# Fitting a nanobody to a bacterial lysozyme inhibitor domain

A site made of strands and loops poses a double chemical problem. Its exposed backbone groups need hydrogen-bond partners once water is displaced, while the methionine, leucine and aromatic side chains among them call for a matching shape. The site in this case lay on a C-type lysozyme inhibitor domain-containing protein from Enterobacterales. All structures and binding effects described here were computed, and experiments might tell a different story.

Target sequence: MRLWGGLVALLMLSPVQAQALSTFTLQCAGRSVMQVSLMGGGMITMAWSGQFYVGHEGGQRHLASGDAVRWFQLQNGDELWRDKARGRDFIAYAGSGRLTPCQAGAEQELKVQPLPRVPG

Starting nanobody: QVQLQESGGGLVQAGGSLRLSCAASAAIFRNSVMGWYRQAPGKERAAAAAASPNGDTTAADSVKGRFTISRDNAKNTVYLQMNSLKPEDTAVYYCAAQTYSSPLILYWGQGTQVTVSS

In silico complex, binder last:
Amino acid sequence: MRLWGGLVALLMLSPVQAQALSTFTLQCAGRSVMQVSLMGGGMITMAWSGQFYVGHEGGQRHLASGDAVRWFQLQNGDELWRDKARGRDFIAYAGSGRLTPCQAGAEQELKVQPLPRVPG
Amino acid sequence: QVQLQESGGGLVQAGGSLRLSCAASAAIFRNSVMGWYRQAPGKERAAAAAASPNGDTTAADSVKGRFTISRDNAKNTVYLQMNSLKPEDTAVYYCAAQTYSSPLILYWGQGTQVTVSS
Repeated sequence: MRLWGGLVALLMLSPVQAQALSTFTLQCAGRSVMQVSLMGGGMITMAWSGQFYVGHEGGQRHLASGDAVRWFQLQNGDELWRDKARGRDFIAYAGSGRLTPCQAGAEQELKVQPLPRVPG
Repeated sequence: QVQLQESGGGLVQAGGSLRLSCAASAAIFRNSVMGWYRQAPGKERAAAAAASPNGDTTAADSVKGRFTISRDNAKNTVYLQMNSLKPEDTAVYYCAAQTYSSPLILYWGQGTQVTVSS
């Protein structure tokens, strides 16, 4: 099962929509506007200017203030740090060693299209 | 037309290996992150692994070290090599393609069954 304190209860109990596939723009200093997609299962994609990379959500991180944030490691070495509660997003560019603030656009539902199996 | 065709599923003993394949139409493959999702009985579909056109890959923690995704751009095919299989890996495995240009769409196929017996 899931969530909320001691559970077996598969809960993933959160609203299913909270894990729903979503996408948003992210503008960070030093890079063109990115399109970020949350793919479910902890998977994330990030795309800009003909570049695109995959990544995965890791363990929770804390900002210098002590605030807990969601943390994502991208395969190009970048990290996305999301403080959704306060509407703050940061990128740590690979090798930079510091957080760069970003502006996130409104989240939108990612369109999903199942495909039928091709006969034969 | 957009197509994704999984193959390679089947029945395998615990500790065994299996290789899944997904052939995709060139238009989708070329412009997509290719990946594999799985859905076990009674559970939600969850991402297992993904590979970008640049060759970067990632895998879910539950399968790291055991599953390896690879893509063959010449054949428009993505593979999932599954080693050290466990009964809890039993699921329907779906090939998926996520586009990065407008429109932003996640496509997935009909799935192939993998059954791991103890």

Residues are numbered sequentially along each chain, without an antibody numbering scheme. At the outset, the nanobody's CDR2 loop lay against target M43, F52 to V54, and Q75. Its CDR3 loop and the framework after it ran alongside target L110 to L115. Every mutation was made in the nanobody, and each round was compared with the working design, the best sequence up to that point.

## Round 1: T58P+Y107F

T58P+Y107F was predicted to bind more weakly. Binder T58 had touched target M43 and V54 and hydrogen-bonded to Q75, while binder Y107 had rested on target Q113 and L115. The variant could not be placed reliably. Proline may have distorted the CDR2 backbone, but its effect was not isolated.

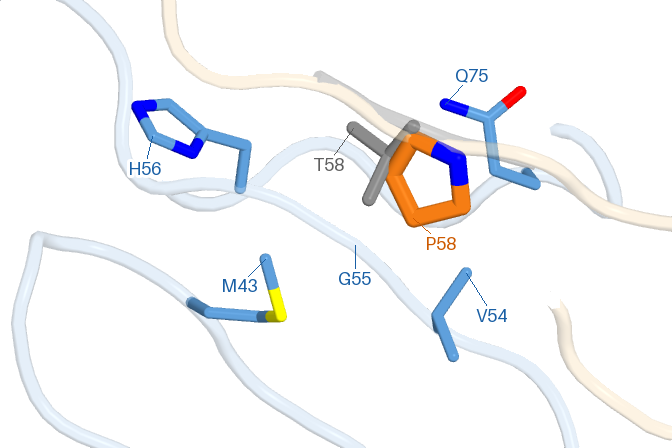
T58P, overlaid on the earlier pose, with the old side chain gray, the new one orange and target residues including M43, V54 and Q75 blue. Only one of the repeated predictions is pictured each time, with dashes for its possible hydrogen bonds; some don't hold up in repeat predictions, and the text doesn't count them.

## Round 2: T58S+Y100M

T58S+Y100M left predicted binding about the same and was not kept. Serine retained the hydroxyl at binder position 58, and methionine replaced a ring that had met target A47 and F52. No dependable structure emerged to show how either was accommodated.

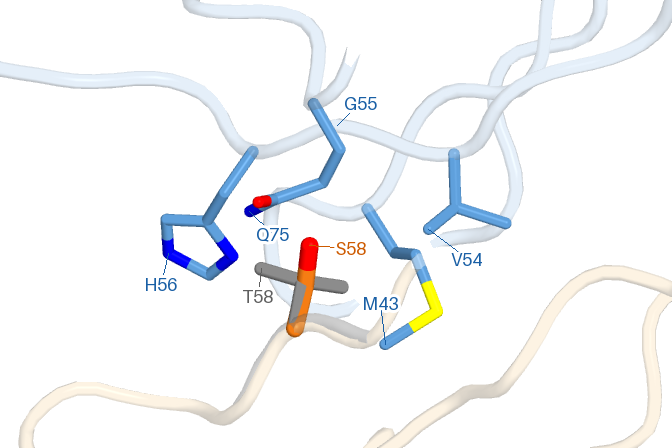
T58S, overlaid on the earlier pose, near target M43, V54 and Q75.

## Round 3: I105V

The predicted effect of I105V was neutral, so the starting design remained. The shorter side chain met target Q113 in place of K111. Binder W108 and Q110 lost hydrogen bonds to the backbone of target L115, while binder Q1 gained one to target V118, perhaps in partial compensation.

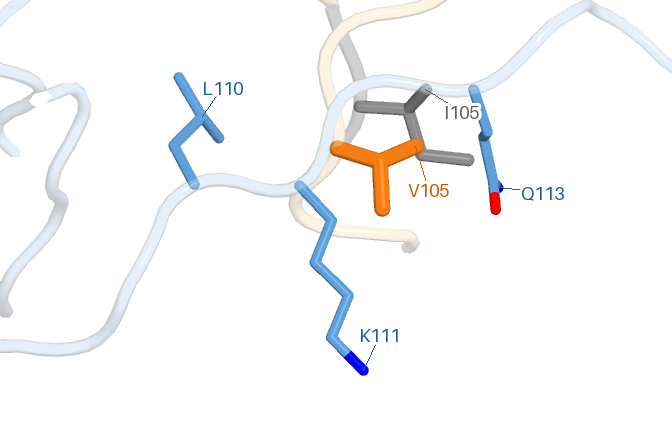
I105V beside target L110, K111 and Q113.

## Round 4: D56E+Y107F

D56E+Y107F was expected to bind about as well as the working design and was set aside. The longer acid kept target Y53 but lost Q75, and the phenylalanine kept target Q113 but lost L115. Those lost contacts apparently mattered little in this background.

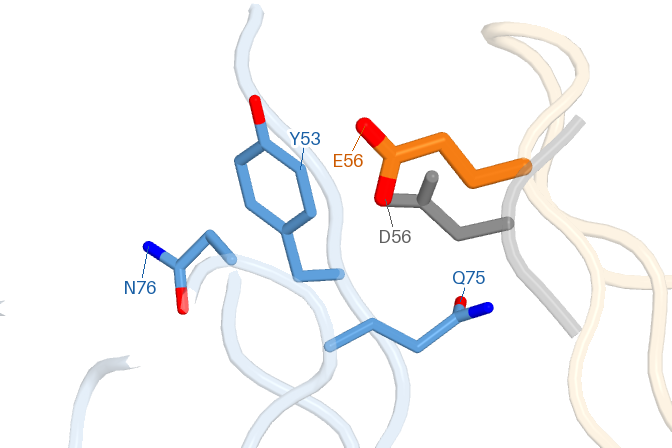
D56E beside target Y53, Q75 and N76.

## Round 5: D56I

D56I made no appreciable difference to predicted binding and was not adopted. Aspartate had lain against target Y53 and Q75, whereas isoleucine only grazed target F52 and Y53. At this stage, the charge seemed dispensable.

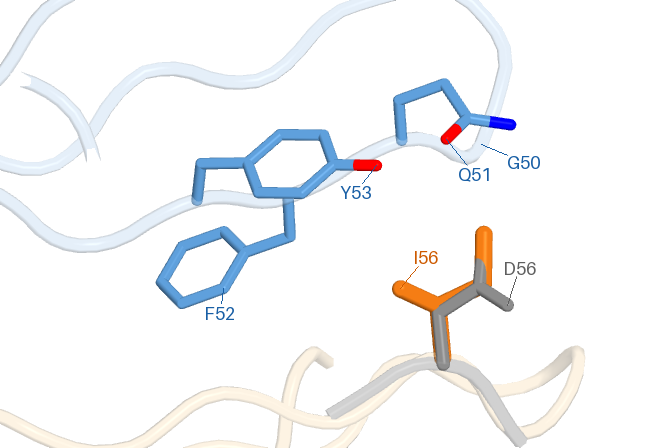
D56I near target F52 and Y53, with the old binder overlaid on the new pose.

## Round 6: T57A+I105T

T57A+I105T was predicted to bind far more tightly and became the working design. Both positions kept their partners: binder A57 still hydrogen-bonded through its backbone to target Q75, and binder T105 still touched target K111.

The gains appeared elsewhere in CDR2, where binder S52 and D56 formed hydrogen bonds to the backbones of target F52 and V54, respectively. Better seating of that loop may explain the result, although neither mutation can be credited alone.

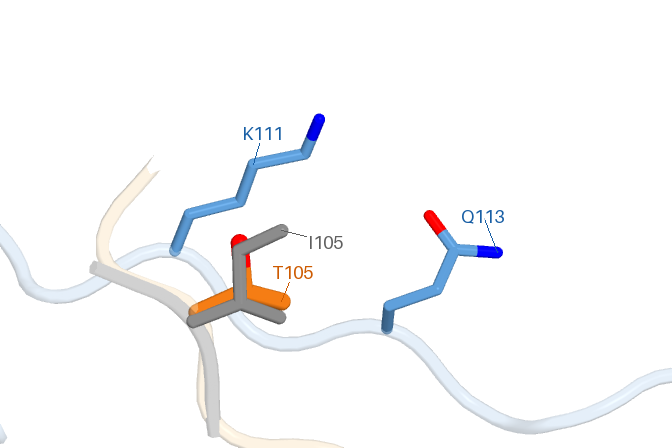
I105T beside target K111 and Q113.

## Round 7: P53F+L106W

For P53F+L106W, the predicted effect was strongly negative. Binder P53 had leaned on target F52. Binder L106 had fitted against target L110 and V112 while pairing its backbone with target K111 and Q113. Either large ring might have crowded its neighbors, but the modelled complex was too uncertain to tell.

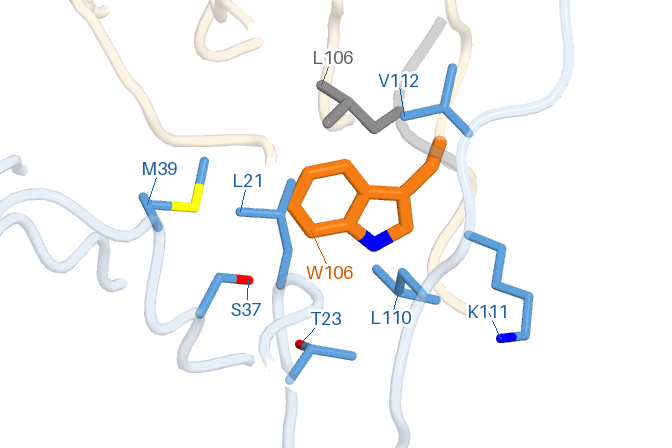
L106W among target L21, M39, L110 and V112.

## Round 8: S52W

S52W was expected to be a much weaker binder. The serine had both touched target F52 and hydrogen-bonded to its backbone. No reliable arrangement was found for the variant, plausibly because tryptophan removed the hydroxyl and added bulk where the chains approached closely.

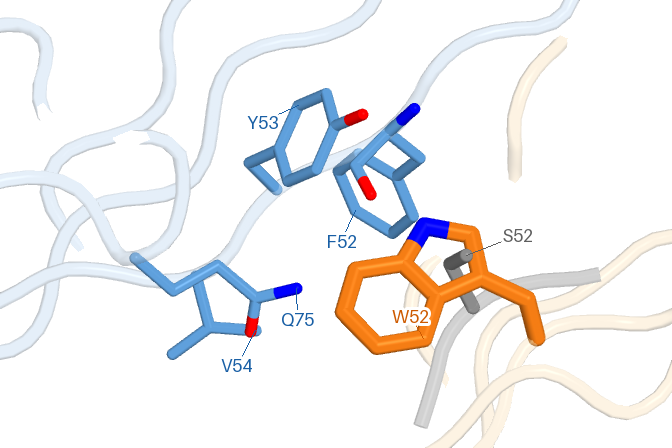
S52W beside target F52, Y53 and V54.

## Round 9: A57S+L106I

A57S+L106I was predicted to bind far more weakly. Backbone hydrogen bonds survived at both positions, but the isoleucine met target L21 instead of L110 and V112, and binder S52 lost its bond to target F52. Isoleucine branches closer to the backbone than leucine, so a shape mismatch was plausible, though A57S may also have unsettled CDR2.

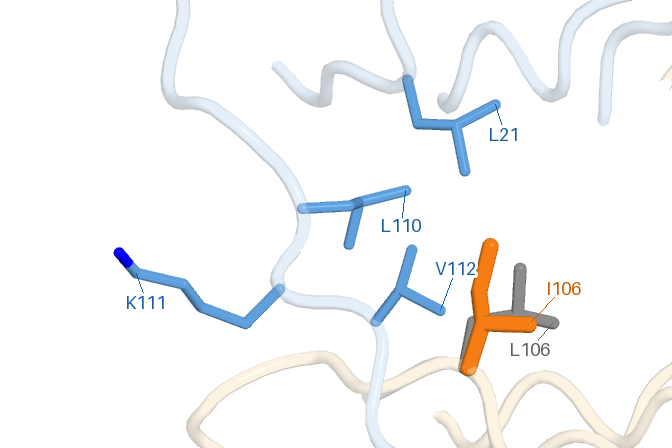
L106I among target L21, L110 and V112.

## Round 10: T58V

T58V had a positive predicted effect and was carried forward. In the working design, the threonine had touched target M43 and V54 but no longer made its original hydrogen bond to Q75. Valine kept both contacts and added target G55 and Q75, while binder A50 also reached target M43. Valine is nearly the same shape as threonine, with a methyl in place of the hydroxyl, which probably suited this largely nonpolar patch.

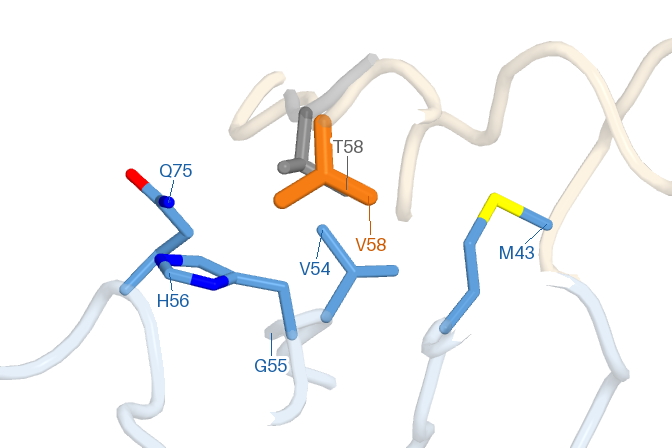
T58V among target M43, V54, G55 and Q75.

## Round 11: N54V+D56E

With N54V+D56E, the nanobody was expected to be a much weaker binder. Binder N54 and D56 had hydrogen-bonded to the backbones of target F52 and V54, and both bonds disappeared. The valine found no lasting partner, and the glutamate retained only target Y53.

D56E had been part of a neutral pair in round 4, but that was before the aspartate's bond had formed. The loss here therefore could not be assigned to N54V alone.

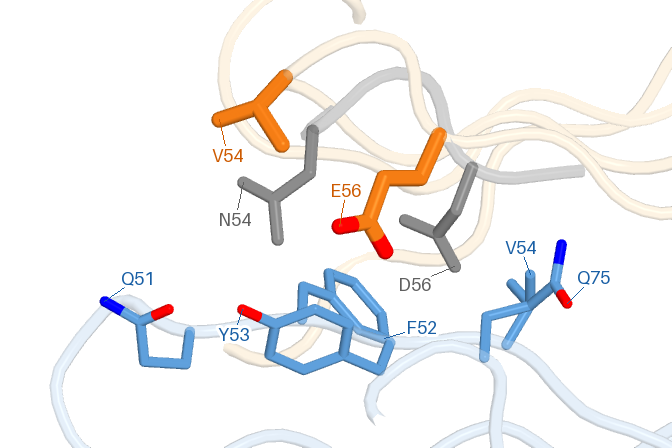
N54V+D56E beside target F52, Y53, V54 and Q75.

## Round 12: Q98L+S102G

Q98L+S102G was predicted to bind more tightly, and both mutations joined the working design. Binder Q98, originally hydrogen-bonded to target S37 and T45, by now touched only M39. Leucine reached target M39, T45 and L110, and binder D61 gained a backbone bond with target G41.

Binder position 102 made no stable contact before or after. Improved nonpolar packing was thus the more visible explanation, although glycine could have helped the loop adjust.

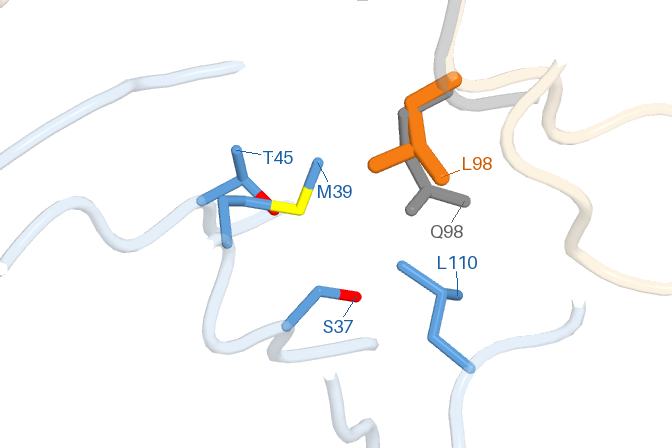
Q98L among target S37, M39, T45 and L110.

## Round 13: S52V+L98Y

The predicted effect of S52V+L98Y was strongly negative. Valine lacked the hydroxyl that had bonded to target F52, and tyrosine brought a large ring to the space by target M39, T45 and L110. Either could have been responsible, and the variant gave no trustworthy pose to distinguish them.

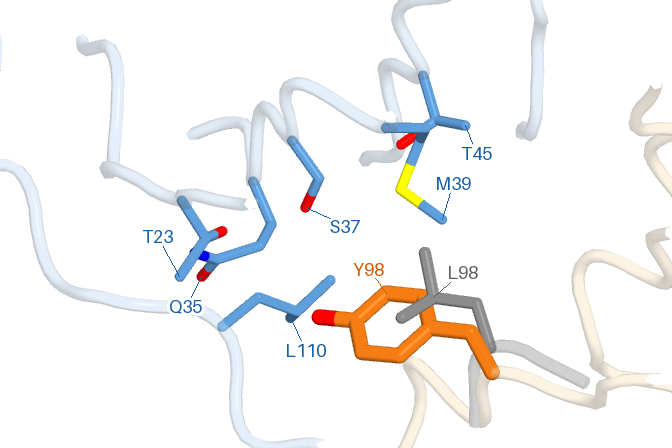
L98Y, overlaid on the earlier pose, near target M39, T45 and L110.

## Round 14: S52T+S101G

S52T+S101G was expected to be a weaker binder. Threonine touched target F52, Y53 and V54, yet the hydrogen bonds from binder positions 52 and 56 to the target backbone were lost. Binder position 101 had no steady contact in either form. The added surface apparently did not repay the lost bonds, though glycine's flexibility may also have carried a cost.

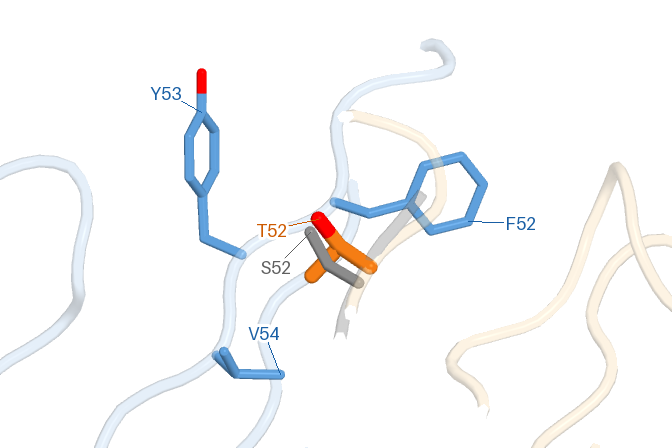
S52T beside target F52, Y53 and V54.

## Round 15: L98E+P103T

L98E+P103T was predicted to bind more weakly. Glutamate hydrogen-bonded to target S37 and T45 and reached F52, but gave up L110. The new threonine only brushed target Q35, and binder Y37 lost its bond to the backbone of target M39. Burying a charge may have cost more than the new bonds returned, or removing proline may have loosened CDR3.

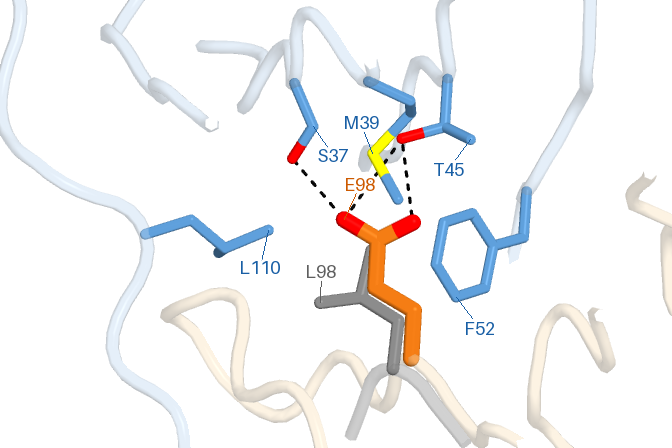
L98E among target S37, M39, T45, F52 and L110.

## Round 16: L98N

L98N alone had a strongly negative predicted effect. Asparagine is close to leucine in shape but polar, and presumably could not replace its contacts with target M39, T45 and L110. The variant's structure was uncertain, but this single mutation directly supported a preference for leucine here.

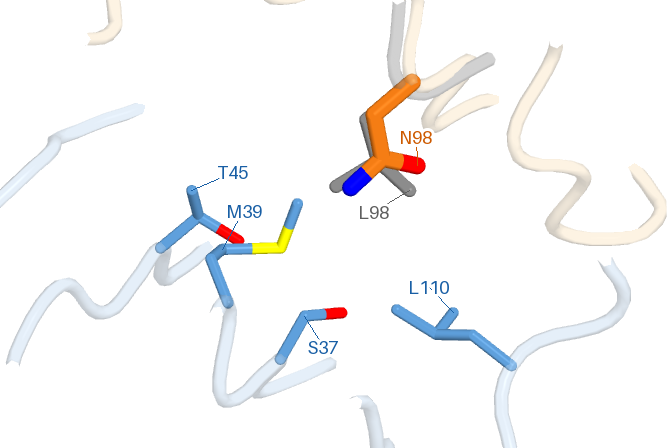
L98N among target S37, M39, T45 and L110.

## Round 17: D56L+L106E

D56L+L106E was expected to be a far weaker binder. The first mutation removed the carboxylate that had bonded to target V54, and the second put a charge where leucine had met target M39, L110 and V112. Both were plausible liabilities, but the complex could not be modelled with confidence.

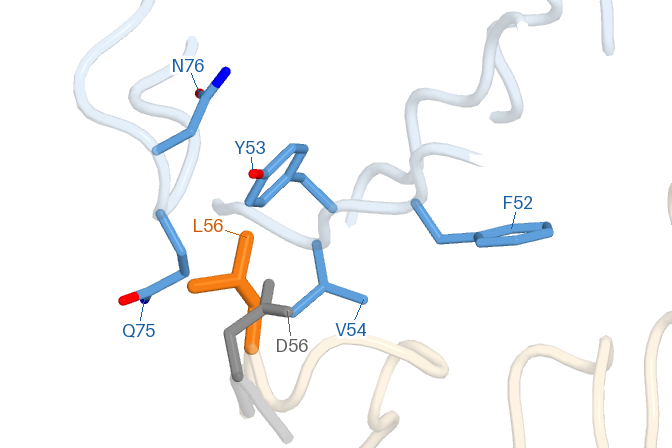
D56L, overlaid on the earlier pose, near target Y53, V54 and Q75.

## Round 18: L104R+Y107W

L104R+Y107W left predicted binding essentially unchanged and was not retained. Arginine kept the contacts with target T23, Q35 and L110 and added a hydrogen bond to Q35. Tryptophan extended from target Q113 and L115 to P114 and P116, while binder L106 lost target M39. The contacts did not clearly explain why the additions brought no gain.

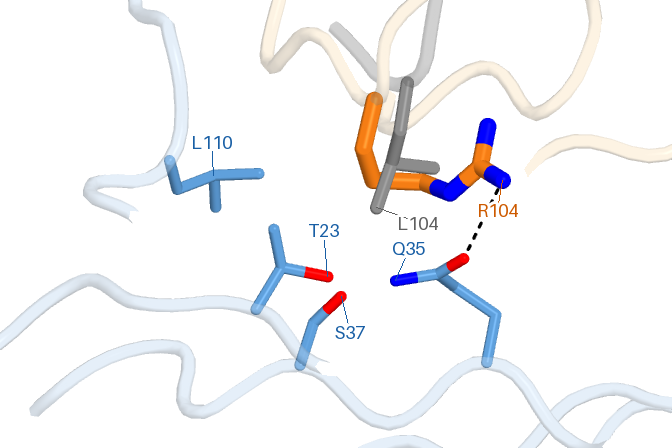
L104R among target T23, Q35, S37 and L110.

## The resulting design

The best design overall came from round 12 and carried T57A+T58V+Q98L+S102G+I105T. It was predicted to bind far more tightly than the starting nanobody, with a confidently modelled interface.

Final nanobody: QVQLQESGGGLVQAGGSLRLSCAASAAIFRNSVMGWYRQAPGKERAAAAAASPNGDAVAADSVKGRFTISRDNAKNTVYLQMNSLKPEDTAVYYCAALTYSGPLTLYWGQGTQVTVSS

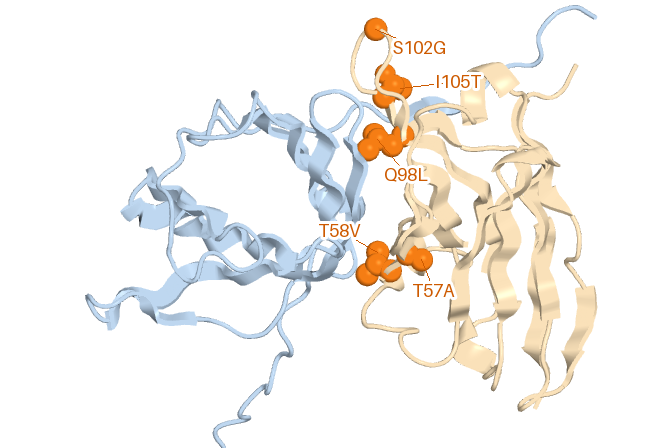
The final complex, with the target pale blue, the binder pale orange and side chains that differ from the start as orange spheres.

## What the target asked of a binder

Along target F52 to V54, the predictions favored short polar side chains that could bond to backbone, namely binder S52, N54 and D56. Once that network had formed, every variant that replaced one of them was predicted to bind more weakly, even with a conservative substitution, although most carried a second mutation. Binder A57 and T105, which arrived with the network, were favored as a pair.

On the nonpolar patches, the predictions favored aliphatic residues of moderate size: binder V58 against target M43 and V54, binder L98 against target M39, T45 and L110, and binder L106 against target M39, L110 and V112. The backbones of binder L106 and W108 completed the interface by pairing with target K111, Q113 and L115.

Binder positions 104 and 107 accepted larger residues without predicted benefit. The predictions argued against bulk at binder position 52 and a polar replacement for L98. Less certainly, because the evidence came from paired mutations, they also disfavored proline at 58, rings or charges at 98 and 106, and branching next to the backbone at 106.